# Side-chain replacements in a nanobody against an antibiotic biosynthesis monooxygenase

The target was an antibiotic biosynthesis monooxygenase from Actinomycetota.

Target sequence: MLVVIARVKALPEKADELAGLLAPLAAASRGDQGCRSYEFYRDVEDPTLFCSVETWDSRADLDAHMGQSHTTDALGRLPGMVAGAPTIHAHEVSASTQVA

Starting nanobody, numbered sequentially: QVQLVESGGGLVQAGGSLRLSCAASESISKPWDMGWFRQAPGPEREFVATIFLKVNVTYYRNSVKGRFTISRDNAKNTVYLQMNNMKPEDTAVYYCAASYYFGGTLAEDYDYWGQGTQVTVSS

Predicted starting complex, target first:
């Protein structure tokens, strides 16, 4: 199982536009094979910062997702909305347990 | 196991231009991104530019934005860095890198590296 965290910073005047791009991306991504969860969040202290938290069954499923049209369309439309390149990191998880 | 070979480095006067080339041993349609990093004296490779090959989108370090342009030629399996209006602070060994996952701006996220090419900007 993989936990994926993506981070991106909107240009100050583009934050709502970026949110409008990322919300449909999250919705479409939840339908991808092996996607267990996919949400975008805005930082409560800096509303130009966006972060996804995603869980995937396998690296192969994540790799297929990165090639999906909803993913590539969103990544291709980021220039002009963002202050810099997004970061996307996958974390291999050996165990996951509910604490609360 | 892609192999990357840089060329085009050398000595240039301040305000001058150079074009670096990075020839890949296989199709550049396969990596997610390819990028350029540089190392001046010091421990870390500094991000310069990246092209997201899957979506044809480019990003630059702020200090080179407007002066440097990353581009590609799929037919030649080559990525270029056009460096204009060069400054003494651009002096470094320049490295080409590729990631089959997502490299972005962090050197540690790139899997494959060239040997580097020296660029020296004289004042």
């Amino acid at each position: 199982m993989l936990v994926v965290i993506a981070r991106v910073k909107a240009l100050p005047e583009k934050a709502d536009e970026l949110a409008g791009l990322l919300a449909p991306l999250a919705a479409a991504s939840r339908g991808d094979q092996g996607c267990r969860s996919y949400e975008f969040y805005r930082d409560v202290e800096d509303p130009t910062l966006f972060c996804s938290v995603e869980t995937w069954d396998s690296r192969a499923d994540l790799d297929a997702h990165m090639g999906q049209s909803h993913t590539t369309d969103a990544l291709g439309r980021l220039p002009g909305m963002v202050a810099g390149a997004p970061t996307i990191h996958a974390h291999e998880v050996s165990a996951s347990t509910q604490v609360a | 196991q892609v192999q990357l070979v840089e060329s085009g480095g050398g000595l240039v006067q301040a305000g001058g231009s150079l074009r670096l080339s990075c020839a890949a041993s296989e199709s550049i349609s396969k990596p997610w991104d390819m990028g350029w990093f540089r190392q001046a004296p010091g421990p870390e490779r500094e991000f310069v530019a990246t092209i997201f090959l899957k979506v044809n989108v480019t990003y630059y370090r702020n200090s080179v934005k407007g002066r440097f342009t990353i581009s590609r030629d799929n037919a030649k399996n080559t990525v270029y860095l056009q460096m204009n209006n060069m400054k003494p602070e651009d002096t470094a060994v320049y490295y080409c890198a590729a990631s089959y996952y997502f490299g972005g701006t962090l050197a540690e996220d790139y899997d494959y590296w060239g040997q580097g090419t020296q660029v020296t900007v004289s004042s």

All structures were modeled, and every effect on binding is a prediction drawn from them, not a measurement.

## 1. Position 52

Predicted effect on affinity of F to Y at position 52, in CDR2: detrimental. Binder F52 had rested against target loop residue P86, whereas tyrosine only grazed A85 and P86. The added hydroxyl may have been hard to accommodate beside this nonpolar loop.

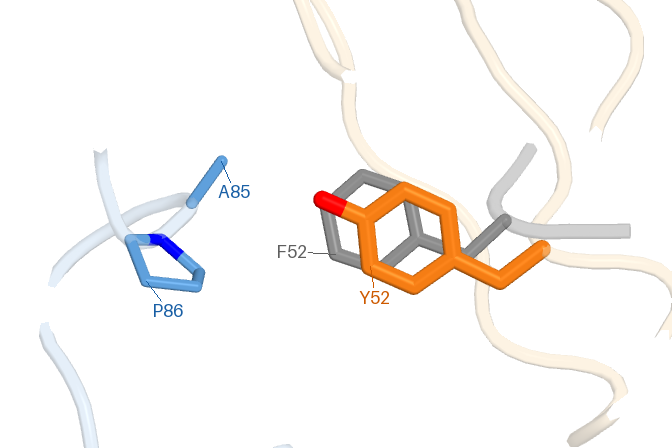
F to Y at position 52 near target A85 and P86, with the old side chain gray, the new one orange and target residues blue. The close-ups each come from a single predicted structure, whose polar contacts are dashed; the text goes by what most predictions agree on, which may be fewer bonds.

## 2. Position 101

When Y to I at position 101, in CDR3, was introduced into the parent sequence (the best design so far), predicted binding was essentially unchanged. Isoleucine lay against target helix residues R59 and D63, as tyrosine had, suggesting that the aromatic ring was dispensable. The replacement was not kept.

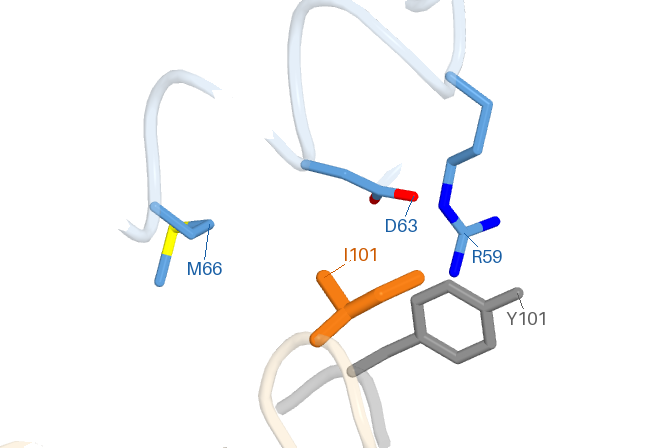
Y to I at position 101, with target R59, D63 and M66.

## 3. Positions 32, 59 and 101

Together, W to G at position 32, Y to N at position 59 and Y to F at position 101 appeared to impair modeled binding severely. In the parent sequence, W32 of CDR1 had contacted target M66 and L75, Y59 of CDR2 had covered target G84 to P86, and Y101 had met target R59 and D63. The variant could not be placed reliably on the target. Removing two large aromatic groups was a plausible cause, although no replacement was isolated.

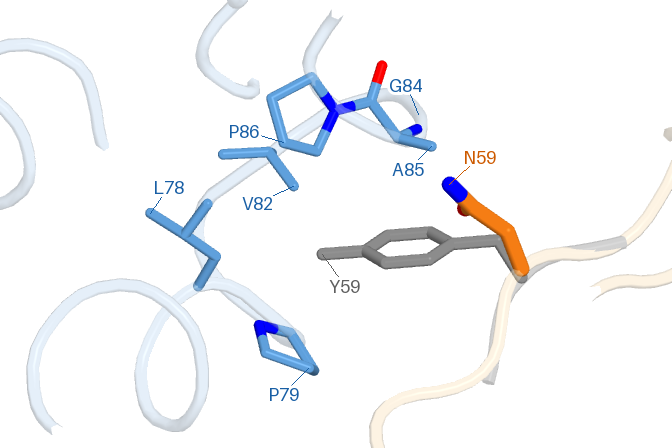
Y to N at position 59, overlaid on the parent pose, with target residues including G84, A85 and P86.

## 4. Position 100

Given Y to R at position 100, in CDR3, the variant was expected to fall short of the parent sequence in binding. Neither side chain touched the target consistently, so the contacts did not explain the loss.

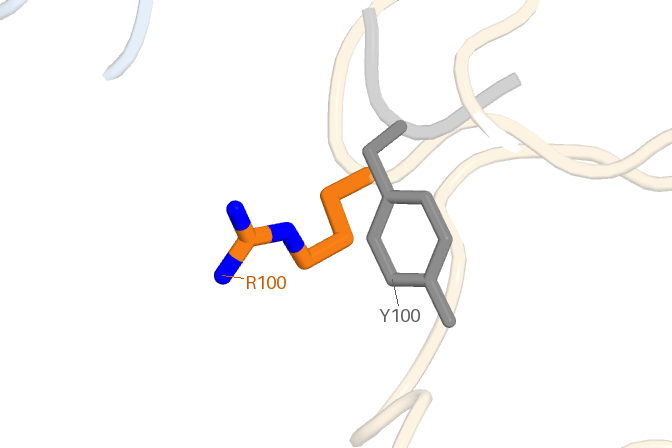
Y to R at position 100, with no target residue close enough to be drawn.

## 5. Positions 55, 59 and 109

Predicted effect on affinity of V to I at position 55, Y to E at position 59 and D to I at position 109: strongly detrimental. Binder V55, in CDR2, had sat against target helix residues T72 and G76, and Y59 against the G84 to P86 loop. Binder D109, in CDR3, had hydrogen-bonded to target H89. No dependable binding arrangement emerged for the variant. Isoleucine's inability to form that bond and the new charge beside the loop may both have contributed.

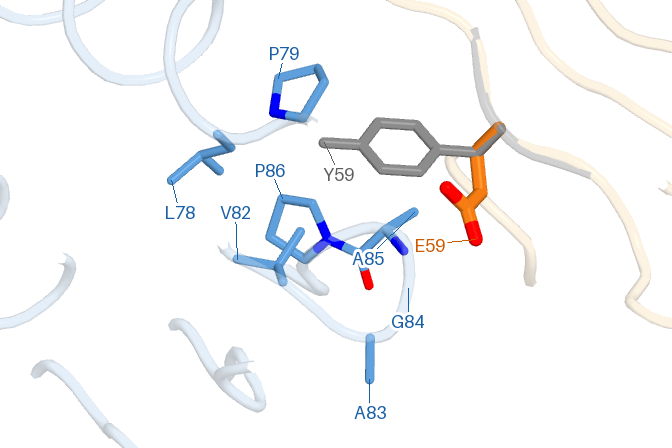
Y to E at position 59, overlaid on the parent pose, with target L78, P79 and V82 to P86.

## 6. Positions 31, 102 and 105

When P to F at position 31, F to Y at position 102 and T to E at position 105 were introduced, predicted binding improved greatly. This variant became the parent sequence.

In CDR3, F102 had lain along target P86, T87 and I88. Y102 contacted M66, P86 and I88 and added a hydrogen bond to the P86 backbone. Binder T105 had only brushed target A85, whereas E105 settled against G84 and A85 and hydrogen-bonded to the A85 backbone. Position 31, in CDR1, made no persistent contact before or after. Elsewhere, binder F52 shifted from target P86 to A85, and binder Y59 lost P86. Pairing with the loop's available backbone groups plausibly helped, but no single replacement could be credited.

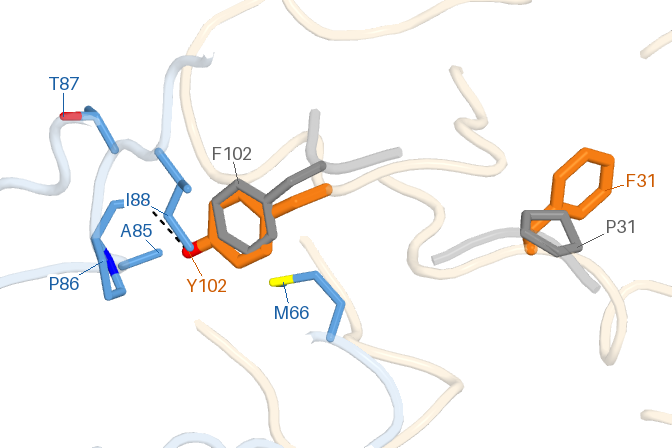
F to Y at position 102 and P to F at position 31, with target M66 and A85 to I88.

## 7. Position 57

V to A at position 57, in CDR2, appeared to impair modeled binding. Valine had spanned target G76, in a helix, and P79, in the following loop. Alanine reached only P79 and was probably too short to cover the surface that glycine leaves open.

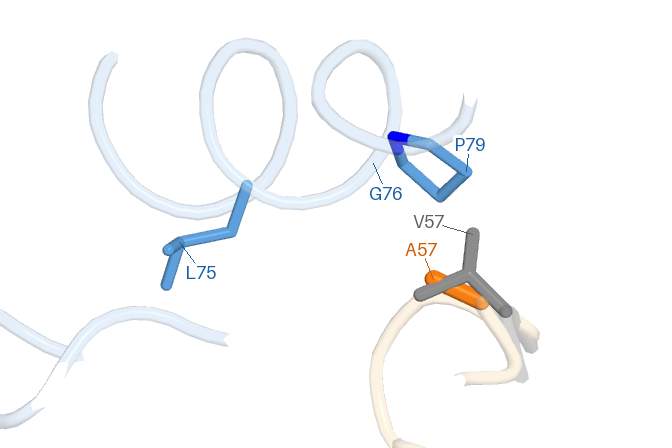
V to A at position 57, with target L75, G76 and P79.

## 8. Position 57

Given V to H at position 57, the variant was expected to bind far more weakly than the parent sequence. Valine had fitted against target G76 and P79, but the histidine variant had no trustworthy placement. A larger, polar ring may have been a poor match for so close an approach to the helix.

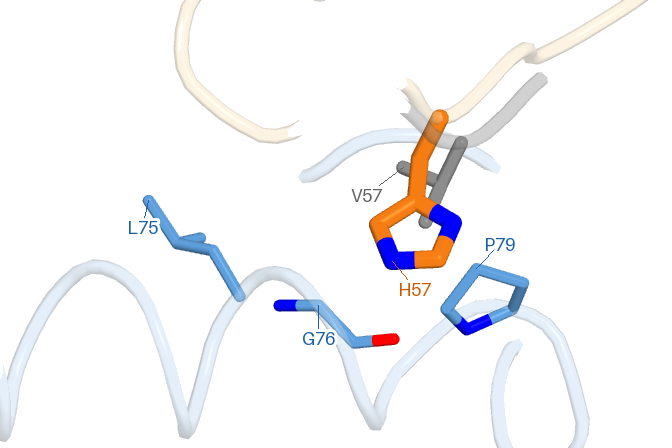
V to H at position 57, with target L75, G76 and P79.

## 9. Position 52

Predicted effect on affinity of F to I at position 52: beneficial. The replacement was carried forward. Phenylalanine had contacted target A85, while isoleucine made no lasting contact, so direct interactions did not account for the gain. Together with the tyrosine result in step 1, this suggested that a compact, nonpolar side chain suited the position.

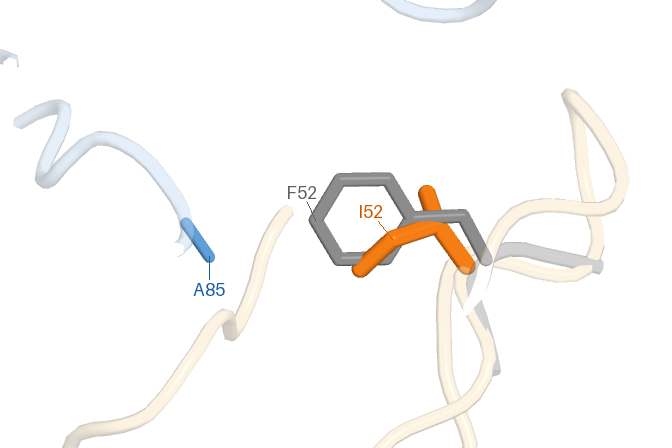
F to I at position 52, with target A85.

## 10. Position 32

When W to D at position 32 was introduced into the parent sequence, predicted binding was greatly weakened. Tryptophan had covered target helix residues M66 and L75, whereas aspartate held no stable contact. Binder V55 also lost target L75, and binder Y59 lost target V82. The large indole probably both buried a hydrophobic patch and steadied neighboring contacts, consistent with the glycine-containing variant in step 3.

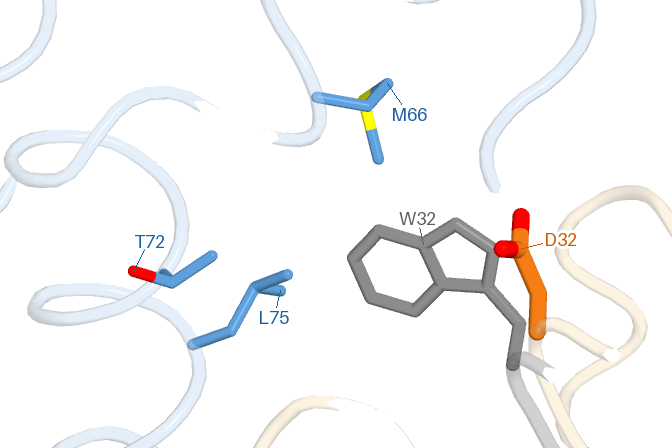
W to D at position 32, with target M66, T72 and L75.

## 11. Position 101

Y to E at position 101 appeared to have essentially no effect on modeled binding and was not retained. Tyrosine had leaned on target R59, and glutamate formed a salt bridge with it. The cost of removing water from the charges may have offset their attraction. As in step 2, the position seemed tolerant.

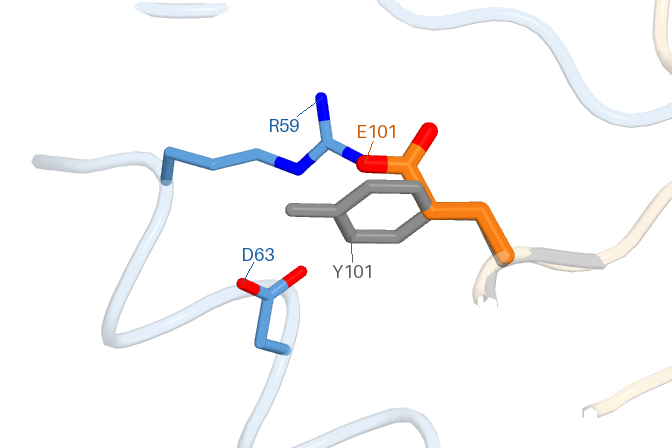
Y to E at position 101, with target R59 and D63.

## 12. Position 59

Given Y to I at position 59, the variant was expected to fall far short of the parent sequence in binding. Binder Y59 had stretched across target V82, G84 and A85, and with isoleucine the complex could not be modeled with confidence. Hydrophobicity alone was apparently insufficient, perhaps because the loop called for tyrosine's reach and flat face.

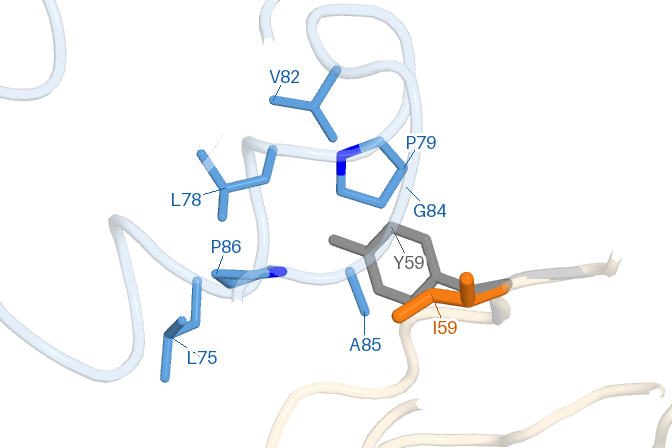
Y to I at position 59, overlaid on the parent pose, with target residues including V82, G84 and A85.

## 13. Position 57

Predicted effect on affinity of V to E at position 57: strongly detrimental. Glutamate touched target G76 and P79 just as valine had, so lost contacts were not the explanation. Holding a charge against this nonpolar surface was a likely penalty.

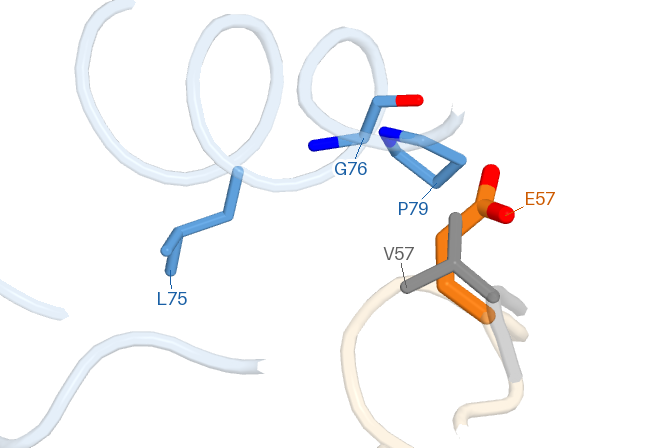
V to E at position 57, with target L75, G76 and P79.

## 14. Positions 101, 102 and 106

When Y to L at position 101, Y to S at position 102 and L to F at position 106 were introduced into CDR3, predicted binding was weakened. Binder residue 101 moved from target R59 to I88, H89 and A90. Binder S102 kept contact with target I88 but lost P86, and its hydrogen bond switched from the P86 backbone to that of I88. Binder F106 met target T87, as leucine had.

In CDR2, K54 gained target G67 and T72 and Y59 regained target P86, while V55 and V57 both lost target G76. The interface seemed to have shifted into a poorer fit, which could not be traced to one replacement.

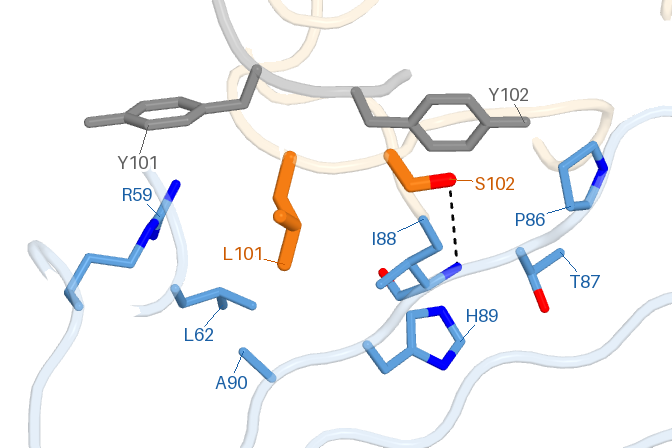
Y to S at position 102 and Y to L at position 101, with target R59, L62 and P86 to A90.

## 15. Position 59

Y to D at position 59 appeared to impair modeled binding severely. Tyrosine had covered target V82, G84 and A85, whereas the aspartate variant found no well-defined position on the target. A short, charged group presumably could not replace the ring, in line with the variants carrying N, E or I here.

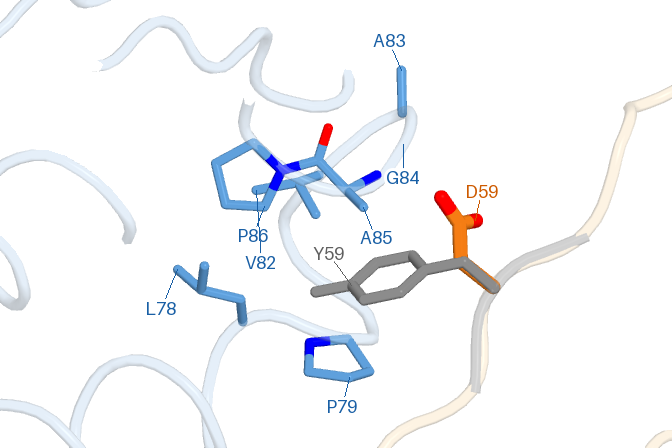
Y to D at position 59, overlaid on the parent pose, with target L78, P79 and V82 to P86.

## 16. Positions 57, 105 and 106

Given V to S at position 57, E to P at position 105 and L to I at position 106, the variant was expected to bind much more weakly than the parent sequence. Binder S57 kept target P79 but lost G76, as alanine had. Binder P105 touched target A85 and T87, giving up G84 and the hydrogen bond to the A85 backbone. Binder I106 preserved the contact with target T87. The losses at positions 57 and 105 were both plausible causes but were not separated.

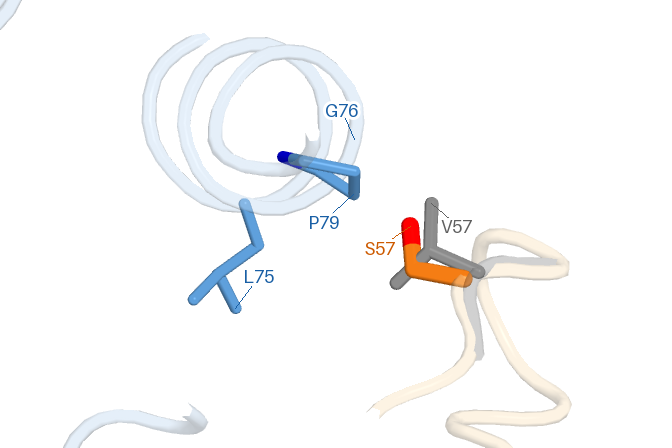
V to S at position 57, with target L75, G76 and P79.

## 17. Position 33

Predicted effect on affinity of D to S at position 33, in CDR1: beneficial. The replacement was kept. Neither residue engaged the target consistently, which left the gain unexplained by contacts. Removing a charge next to binder W32 may have helped indirectly.

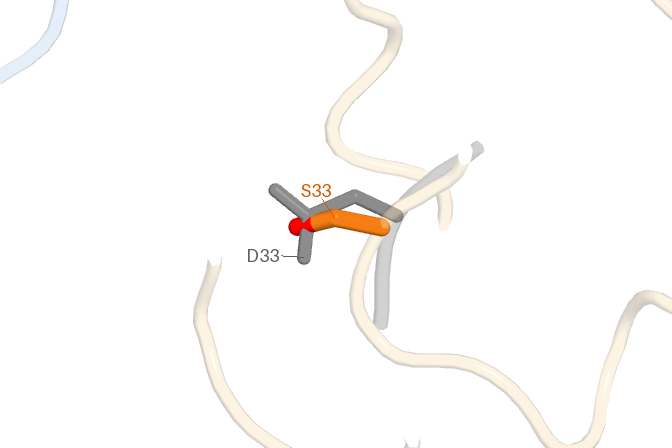
D to S at position 33, with no target residue close enough to be drawn.

## Resulting design and target preferences

The best design came from step 17 and was predicted to bind far better than the starting nanobody, with a confidently modeled interface. It carried P to F at position 31, D to S at position 33, F to I at position 52, F to Y at position 102 and T to E at position 105.

Final sequence: QVQLVESGGGLVQAGGSLRLSCAASESISKFWSMGWFRQAPGPEREFVATIILKVNVTYYRNSVKGRFTISRDNAKNTVYLQMNNMKPEDTAVYYCAASYYYGGELAEDYDYWGQGTQVTVSS

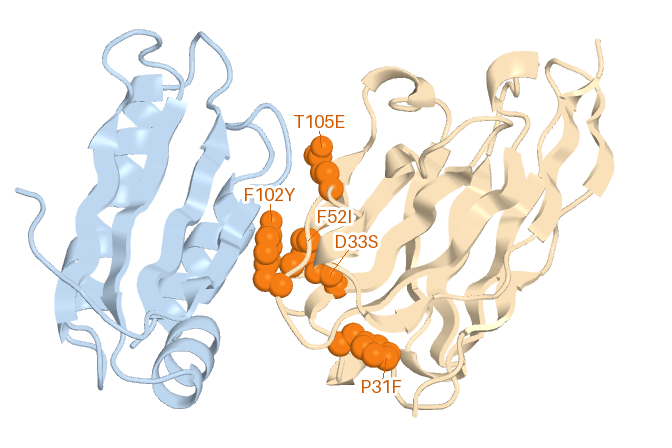
The whole final complex, with the target pale blue, the binder pale orange and side chains that differ from the start as orange spheres.

The predictions favored a binder built around three largely nonpolar contacts: a large aromatic W32 on target M66 and L75, a small branched V57 on target G76 and P79, and the ring of Y59 across target G84 and A85. They also favored the combination containing Y102 and E105, which hydrogen-bonded to the target backbone at P86 and A85. Supporting contacts, never tested singly, came from V55 on target T72, L75 and G76, L106 on target T87, and the hydrogen bond from D109 to target H89.

Away from direct contact, the models preferred isoleucine to an aromatic residue at binder position 52, serine to aspartate at 33, and tyrosine to arginine at 100. Position 101 accepted varied chemistry and gained nothing evident from a salt bridge. The predictions argued against acidic residues at binder positions 32, 57 and 59, against a smaller or more polar side chain at 57, and against removing the ring at 32 or 59.